Side-chain swaps in an antibody Fv modeled against an antibiotic biosynthesis monooxygenase

Target, an antibiotic biosynthesis monooxygenase from Hyphomicrobiales: MAIKVVVQFKALKDRQEAFEAIMHSVSADLPGVSGCQGVEVLKDLDDACRFTLVESWENEAIHKAHIDGLIADGTWAMISGHLAEDPVSGYFQTL

Starting Fv: VH: QVQLVESGGGVVRPGRSLRLSCAASGFDLKKVEMNWVRQAPGKGLEWVAYISVDSSSKYYRDSVKGRFTISRDDSKNTLYLQMNSLRTEDTAVYYCARFGIPLTPNPEGASPSYVWGLGTTVTVSS VL: DIVMTQSPLSLSVTPGEPASISCRSSQSLEELNVYLGVDWYLQKPGHSPQLLIYLASNRLSGVPDRFSGSGSGTEYTLKISRVEAEDVGVYYCMQNNFSTFTFGQGTKLEIK

Here is the predicted structure of the unmutated complex.
């Protein structure tokens, strides 16, 4: 059934504005991706470089395919170039 | 359907002002950054102005800085370009456009990630 | 600012033959950590620009597979394997870093 994906990002200080722009594009565009049911993009109140995404997807396999596509087309490499740390993510079920 | 429609173009004398509008439909303008691009007759594409999602950042090409102002009214889902102190070299077709990353391969129509308007013509002449 | 320089500025091609358009950036887009490539647009006569290729090599859905993009660093190329009459227009490369944008000068493609 439907699942949640929670992803945490830490942007590089000198890439913060560019990364925040990417996060706005994700917020607007991700809901149009096949199998995505919505996204909330959260910016940390104390650390402007920290972002948390709560995404809703039809299932884990569809989200993995979406990520594989981003890796294959170079989008993930572009996003990762703005990060200070590897992203932390997981799959969750709503209680 | 995702669409951008510009309006407000016309013929004006140098030194005058003109306000362009860009009405968005099929997506919420408040969730995206937006741009104006122009094209002088017989010339190439030229980026003019950018506005961030929350309107906190605005950038302009040097030749229009101080004369043009990009803005948005999220309640009307409309982008604006206020053009003051117009010069003959500002004569162009003006487009509003979005340069996002296509996250879906356009499965059911135009995507809000890469949409362009139809353009509105501005002519500045004596 | 990053300058994008296209070559050639005009191209006349026999239908069915290949075409190649180059775009050179004034600085390495990878070293600037700016968007890992260029986007390619076609503006057909009388129309708004339309996106063909994004992130240097990714063909937009609905774009014919005779179009392909490649490149990295300062060198980017758009190729058309077999030019058709509908491909006539002006091709632009654009660098996109989400806040500042630069177009190449354009390459006019005509049928011989």
């Amino acid at each position: 059934m439907a699942i949640k994906v929670v992803v945490q990002f830490k942007a590089l200080k000198d890439r913060q504005e560019a990364f925040e722009a990417i996060m706005h594009s994700v917020s607007a565009d991700l809901p149009g991706v096949s199998g995505c049911q919505g996204v909330e993009v959260l910016k940390d109140l104390d650390d402007a470089c920290r972002f948390t995404l709560v995404e809703s997807w039809e299932n884990e396999a569809i989200h993995k395919a979406h990520i594989d596509g981003l890796i294959a087309d170079g989008t993930w490499a572009m996003i990762s170039g703005h990060l200070a740390e590897d992203p932390v993510s997981g799959y969750f079920q709503t209680l | 359907q995702v669409q951008l429609v510009e309006s407000g173009g016309g013929v004006v004398r140098p030194g005058r002002s003109l306000r362009l509008s860009c009405a968005a439909s099929g997506f919420d303008l408040k969730k995206v950054e937006m741009n104006w691009v122009r094209q002088a007759p017989g010339k190439g594409l030229e980026w003019v102005a950018y506005i961030s999602v929350d309107s906190s950042s605005k950038y302009y090409r040097d030749s229009v800085k101080g004369r043009f102002t990009i803005s948005r009214d999220d309640s009307k889902n409309t982008l604006y370009l206020q053009m003051n102190s117009l010069r003959t070299e500002d004569t162009a077709v003006y487009y509003c456009a979005r340069f996002g990353i296509p996250l879906t391969p356009n499965p059911e129509g135009a995507s809000p990630s890469y949409v362009w308007g139809l353009g509105t013509t501005v002519t500045v002449s004596s | 600012d990053i300058v994008m320089t296209q070559s050639p500025l005009s191209l006349s091609v026999t239908p069915g033959e290949p075409a190649s358009i180059s775009c050179r950036s004034s600085q390495s887009l990878e070293e600037l950590n700016v968007y890992l490539g260029v986007d390619w647009y076609l503006q057909k006569p009388g129309h708004s620009p339309q996106l063909l290729i994004y992130l240097a090599s990714n063909r937009l859905s609905g774009v014919p597979d005779r179009f392909s993009g490649s490149g990295s660093g300062t060198e980017y190329t758009l190729k058309i394997s077999r030019v058709e009459a509908e491909d006539v227009g002006v091709y632009y490369c654009m660098q996109n870093n989400f806040s500042t944008f630069t177009f190449g000068q354009g390459t006019k493609l005509e049928i011989k």

The site is mostly helical. In the starting complex, VH R98 forms a salt bridge with target D29, and VH S113 hydrogen-bonds to the same residue. VH I101, VL L36 and VL F98 gather around target M78, while VH L103 lies against target D29 and L30. Binder residues are marked VH or VL, and each chain is numbered sequentially.

Structures and outcomes alike are computed, not measured, with changes in binding reflecting how a prediction rates each variant's interface. Each round alters the parent, meaning the best design so far, and is compared with it.

Round 1 evaluates VH I101T with VH S113D, and the result is a looser predicted binder than the parent. The variant cannot be placed reliably, so its contacts are unknown. Threonine offers less nonpolar surface to target M78, and aspartate puts a negative charge where serine bonds to target D29. Either could be responsible, and neither is kept.

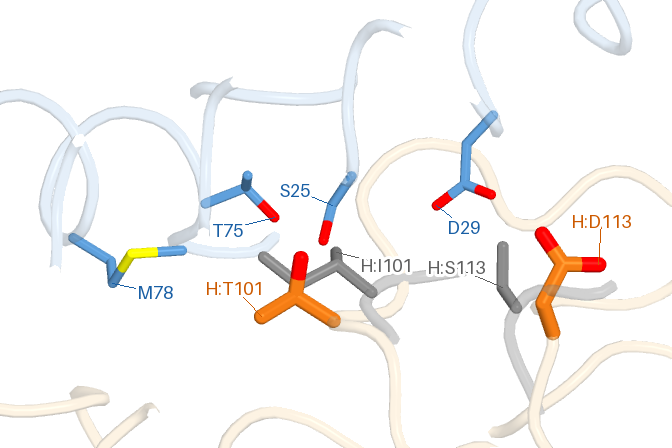
VH I101T and S113D, with old side chains gray, new ones orange, and target S25, D29, T75 and M78 blue. These views use one predicted model apiece and draw its polar contacts as dashes; only those that persist from model to model count as bonds in the text.

With VH V32E and VH Y59F in round 2, the Fv is expected to bind far less strongly, and the parent stands. The original residues only graze target A28 and E17, respectively, and the variant has no dependable pose. Such slight contacts do not explain so large a loss.

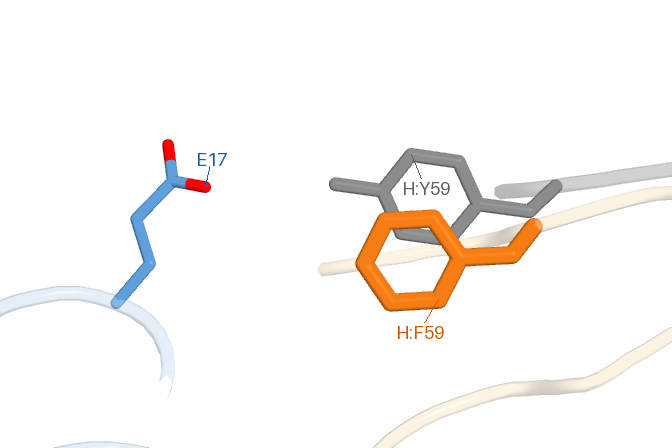
VH Y59F near target E17, with the variant overlaid on the parent's pose.

In round 3, the VH K31V and VH P112R mutant is predicted to bind much as the parent does. Valine settles against target A28, which lysine only brushes, while arginine stays at the fringe of target D29 without forming a salt bridge. Elsewhere, a backbone hydrogen bond to target T75 appears and the bond from VH R98 to target S25 disappears. The pair is dropped.

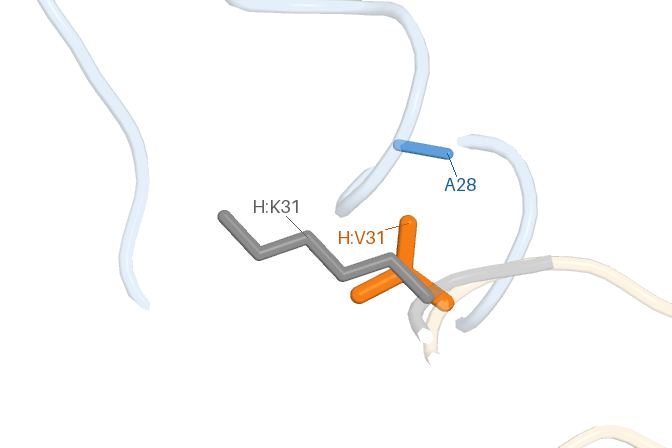
VH K31V beside target A28.

Round 4 models VH S113A, which appears to leave binding essentially unaffected and is not retained. Removing the hydroxyl removes the hydrogen bond to target D29, and VH R98 again loses its bond to target S25. Both seem dispensable, perhaps because water can satisfy these polar groups instead.

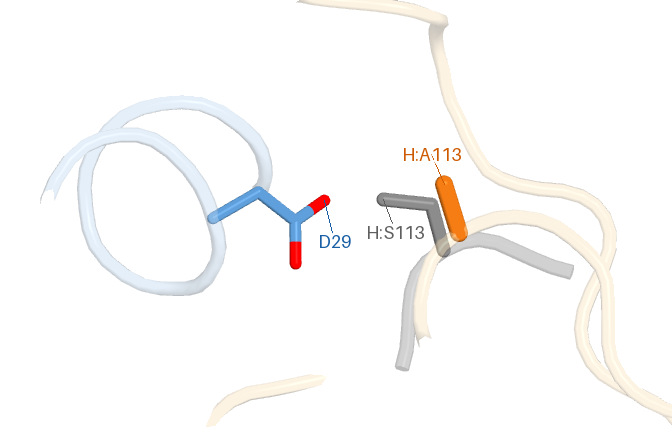
VH S113A beside target D29.

Round 5 tests VH R98K with VL F98L, giving a looser predicted binder that is discarded. In the parent, the arginine pairs with target D29 and the phenylalanine rests on target I22 and M78; the variant's placement is uncertain. Lysine keeps the charge but lacks arginine's broad guanidinium group, and leucine offers less surface than the ring, so either conservative swap might loosen the fit.

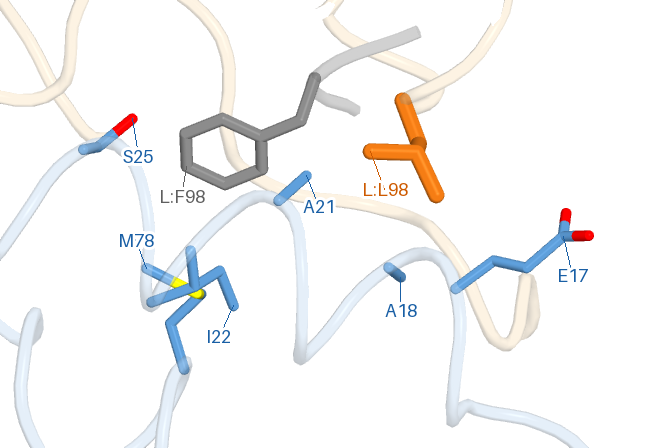
VL F98L, superposed on the parent's pose, among target A18, A21, I22 and M78.

Given VH V53Q and VL N33T in round 6, the Fv is expected to bind about as strongly as before. Glutamine adds a hydrogen bond to the existing contact with target H24, but threonine gives up asparagine's bond to the target G81 backbone, and VH D54 approaches the like-charged target E20. Gains and losses may cancel, and the parent stays.

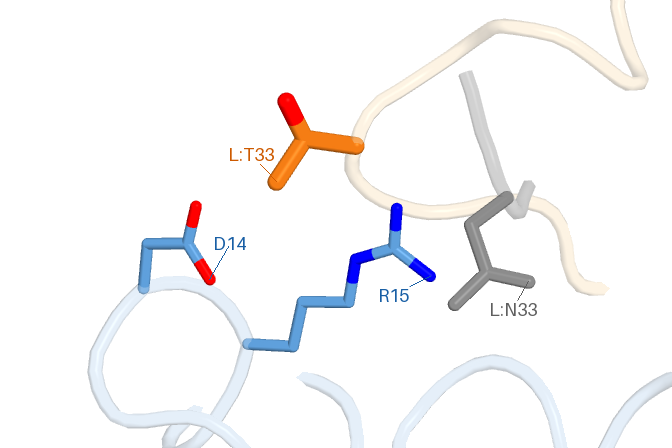
VL N33T near target D14 and R15, with the parent overlaid on the variant's pose.

The VL S99I mutant of round 7 is predicted to bind more avidly than the parent. Serine has no consistent partner, whereas isoleucine reaches from CDR-L3 to lie against target E17. Even glutamate has a nonpolar stem, and covering it may supply the gain, which comes despite VH D54 nearing target E20. The swap is carried forward.

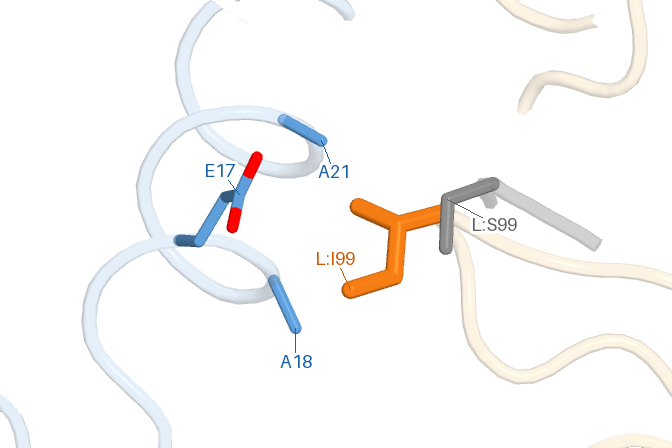
VL S99I with target E17, A18 and A21.

Round 8 models VL V34E, which appears to impair binding severely and is rejected. Valine lightly touches target R15, so an acid might seem a natural partner, yet no reliable complex emerges. The cost of burying a charge is one possible cause, but the contacts cannot establish it.

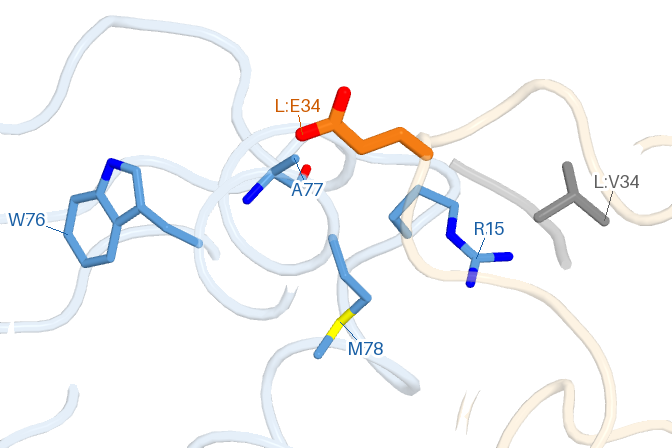
VL V34E, placed on the parent's pose, with target R15, W76, A77 and M78.

Round 9 evaluates VH T104S, and the modeled binder is about as tight as the parent. Without its methyl group, the residue no longer rests on target V33, and VH I101 also leaves target M78. Neither contact seems essential, and threonine stays.

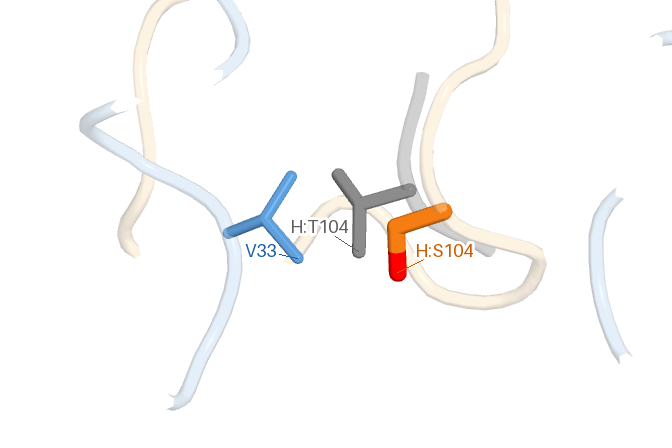
VH T104S beside target V33.

With VH V32L in round 10, the Fv is predicted to bind about as strongly as the parent. The longer side chain turns a glancing contact with target A28 into packing, and VH P102 meets target T75. As in round 3, covering A28 brings no evident reward, and the swap is set aside.

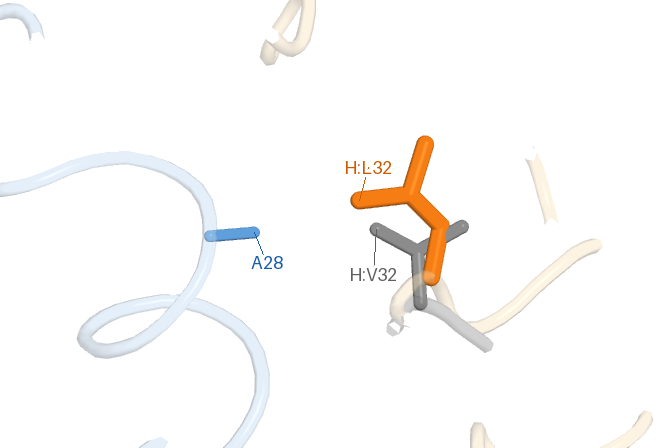
VH V32L beside target A28.

In round 11, the VH G109V and VL N97D mutant is expected to bind more avidly, and it becomes the parent. Asparagine merely skims target R15 and A18, whereas aspartate forms a salt bridge with R15. VH 109 has no stable target contact before or after, though valine could stiffen CDR-H3. The gain survives the loss of the bond from VL N33 to target G81, but it cannot be assigned to either swap.

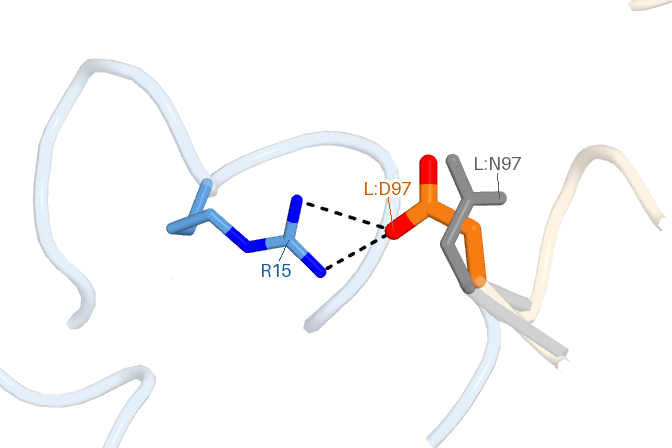
VL N97D beside target R15.

Round 12 models VH P102I, which appears to enhance binding greatly and is adopted. The backbone hydrogen bond from this position to target T75 gives way to a faint contact. However, neighboring VH I101 leaves target I22, settles on V26 and makes a backbone hydrogen bond to S25, while VL I99 gains target A18. Removing proline's constraint may let CDR-H3 seat itself better, outweighing contacts lost at target E17 and H82.

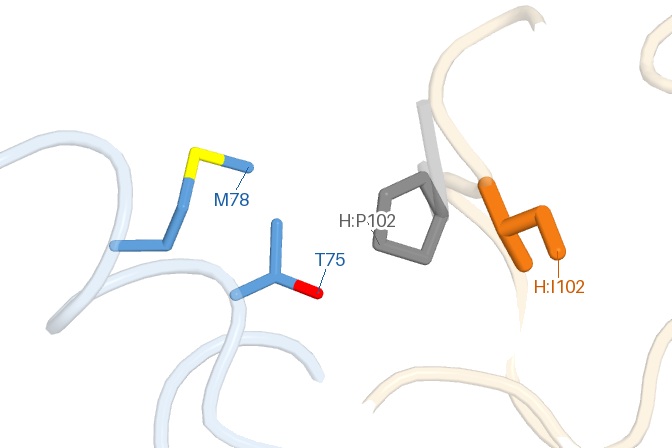
VH P102I with target T75 and M78.

Round 13 examines VH E33L with VH G100Q, and the result is a looser predicted binder. Both original residues scarcely reach target S25. Leucine now lies on target A21 and glutamine hydrogen-bonds to target S25 and D29, but VH I101 loses its hold on S25 and V26, and VL D97 loses its salt bridge. A side chain in place of glycine may disturb the loop, although the swaps are not tested apart. Both are dropped.

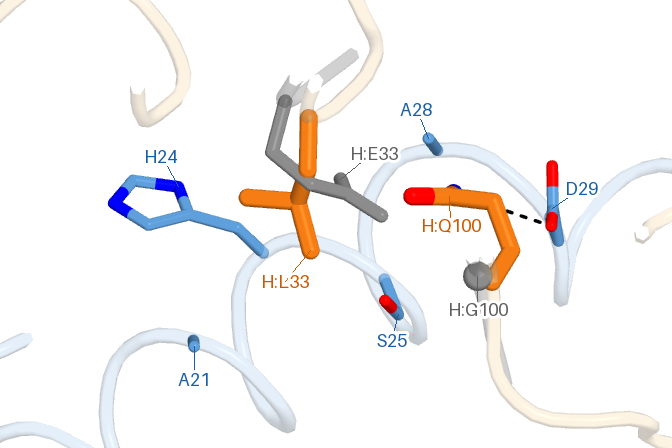
VH G100Q and E33L with target A21, H24, S25, A28 and D29.

Carrying VH Y50V in round 14, the Fv is expected to bind about as strongly as the parent, which stands. Tyrosine's marginal contact with target A21 vanishes, and VL V34 gains target H82. The VH I101 contact with target V26 and the VL D97 salt bridge are lost here too, so those losses alone are unlikely to explain round 13.

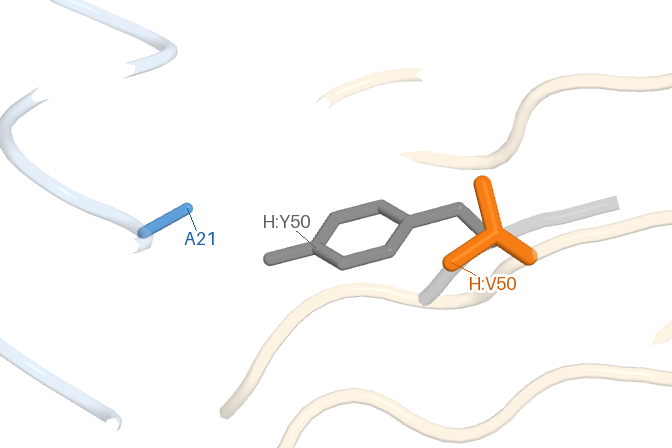
VH Y50V beside target A21.

The VH Y59G mutant of round 15 is predicted to bind much like the parent and is not kept. Glycine abandons tyrosine's packing and hydrogen bond at target E17, and the VL D97 salt bridge opens. A new backbone bond from VL L32 to target R15 and packing of VL V34 against target H82 may compensate.

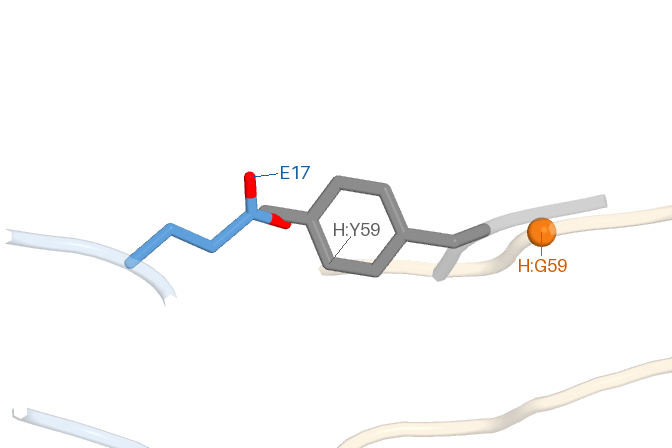
VH Y59G beside target E17.

Round 16 models the reversion VL D97N, which appears to leave binding about the same. The salt bridge to target R15 goes, while VH S57 bonds to target E17 and VL V34 meets target H82. The bridge thus seems unnecessary in this background, which cautions against crediting it for round 11. The parent keeps aspartate.

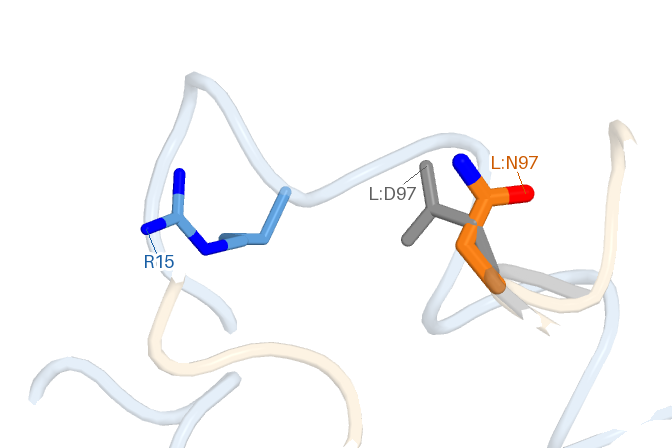
VL D97N beside target R15.

Round 17 evaluates VH E33D with VL N33G, yielding a tighter predicted binder that becomes the parent. Where glutamate only grazes target S25, the shorter aspartate lies against target H24 and hydrogen-bonds to it. Glycine retains a light touch on target G81. VL V34 and VL F98 close onto target H82, and F98 also meets A18, as VL I99 releases A18 and VH I101 releases V26. A better-placed acid, a more pliable CDR-L1, or both could account for the gain.

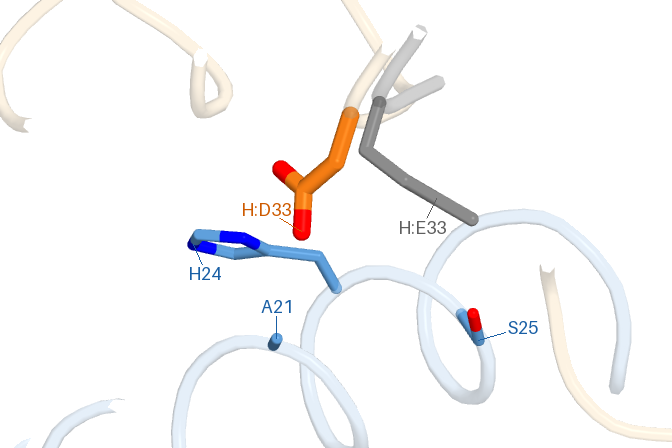
VH E33D with target A21, H24 and S25.

With VH N106D and VL G37L in round 18, the Fv is expected to bind about as strongly as the parent. VH 106 has no settled partner in either form. Leucine adds a contact with target M78 that glycine lacks, but VL V34 and VL F98 leave target H82, suggesting that packing is merely redistributed. The pair is not adopted.

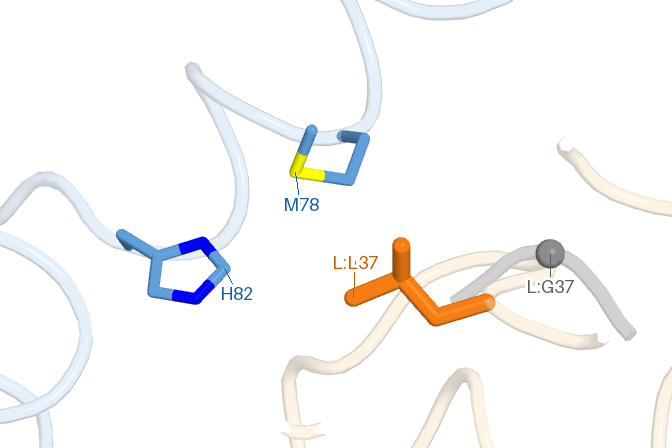
VL G37L with target M78 and H82.

The best design is that of round 17, predicted to bind far more strongly than the starting Fv. It carries VH E33D, P102I and G109V together with VL N33G, N97D and S99I.

Final Fv: VH: QVQLVESGGGVVRPGRSLRLSCAASGFDLKKVDMNWVRQAPGKGLEWVAYISVDSSSKYYRDSVKGRFTISRDDSKNTLYLQMNSLRTEDTAVYYCARFGIILTPNPEVASPSYVWGLGTTVTVSS VL: DIVMTQSPLSLSVTPGEPASISCRSSQSLEELGVYLGVDWYLQKPGHSPQLLIYLASNRLSGVPDRFSGSGSGTEYTLKISRVEAEDVGVYYCMQNDFITFTFGQGTKLEIK

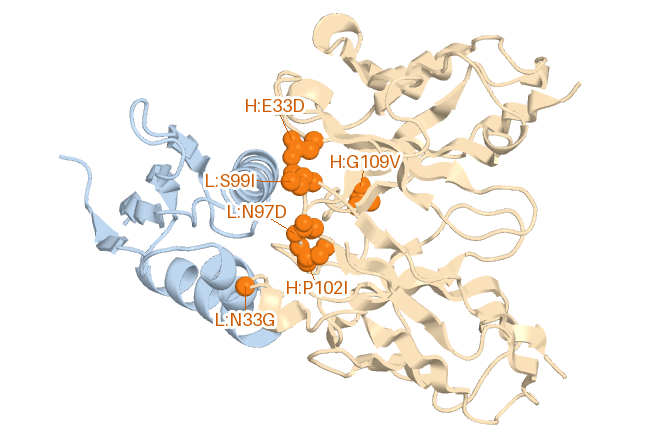
The final complex, with the target pale blue, the binder pale orange, and side chains that differ from the start as orange spheres.

Against this target, the predictions favor a nonpolar center with well-placed polar partners around it. Aromatic VL F98 covers target A18, I22, M78 and H82, supported by VL Y35 on M78 and VL V34 on R15 and H82, while VH L103 covers V26, D29 and L30. VH R98 supplies a positive charge for target D29, the short acid VH D33 meets H24, and VL Y54 and VL N58 hydrogen-bond to D73. Several of these roles rest on modeled contacts or paired swaps alone. The clearest single-swap preferences are isoleucine over serine at VL 99, against target E17, and isoleucine over proline at VH 102, probably through loop shape.

The predictions disfavor glutamate at VL 34. They also disfavor, as pairs, VH I101T with S113D, VH V32E with Y59F, VH E33L with G100Q, and VH R98K with VL F98L. They tolerate smaller side chains at VH 50, 59, 104 and 113, each tried singly, and show no reward for extra packing on target A28. An added contact is best judged together with what it displaces in the neighboring loops.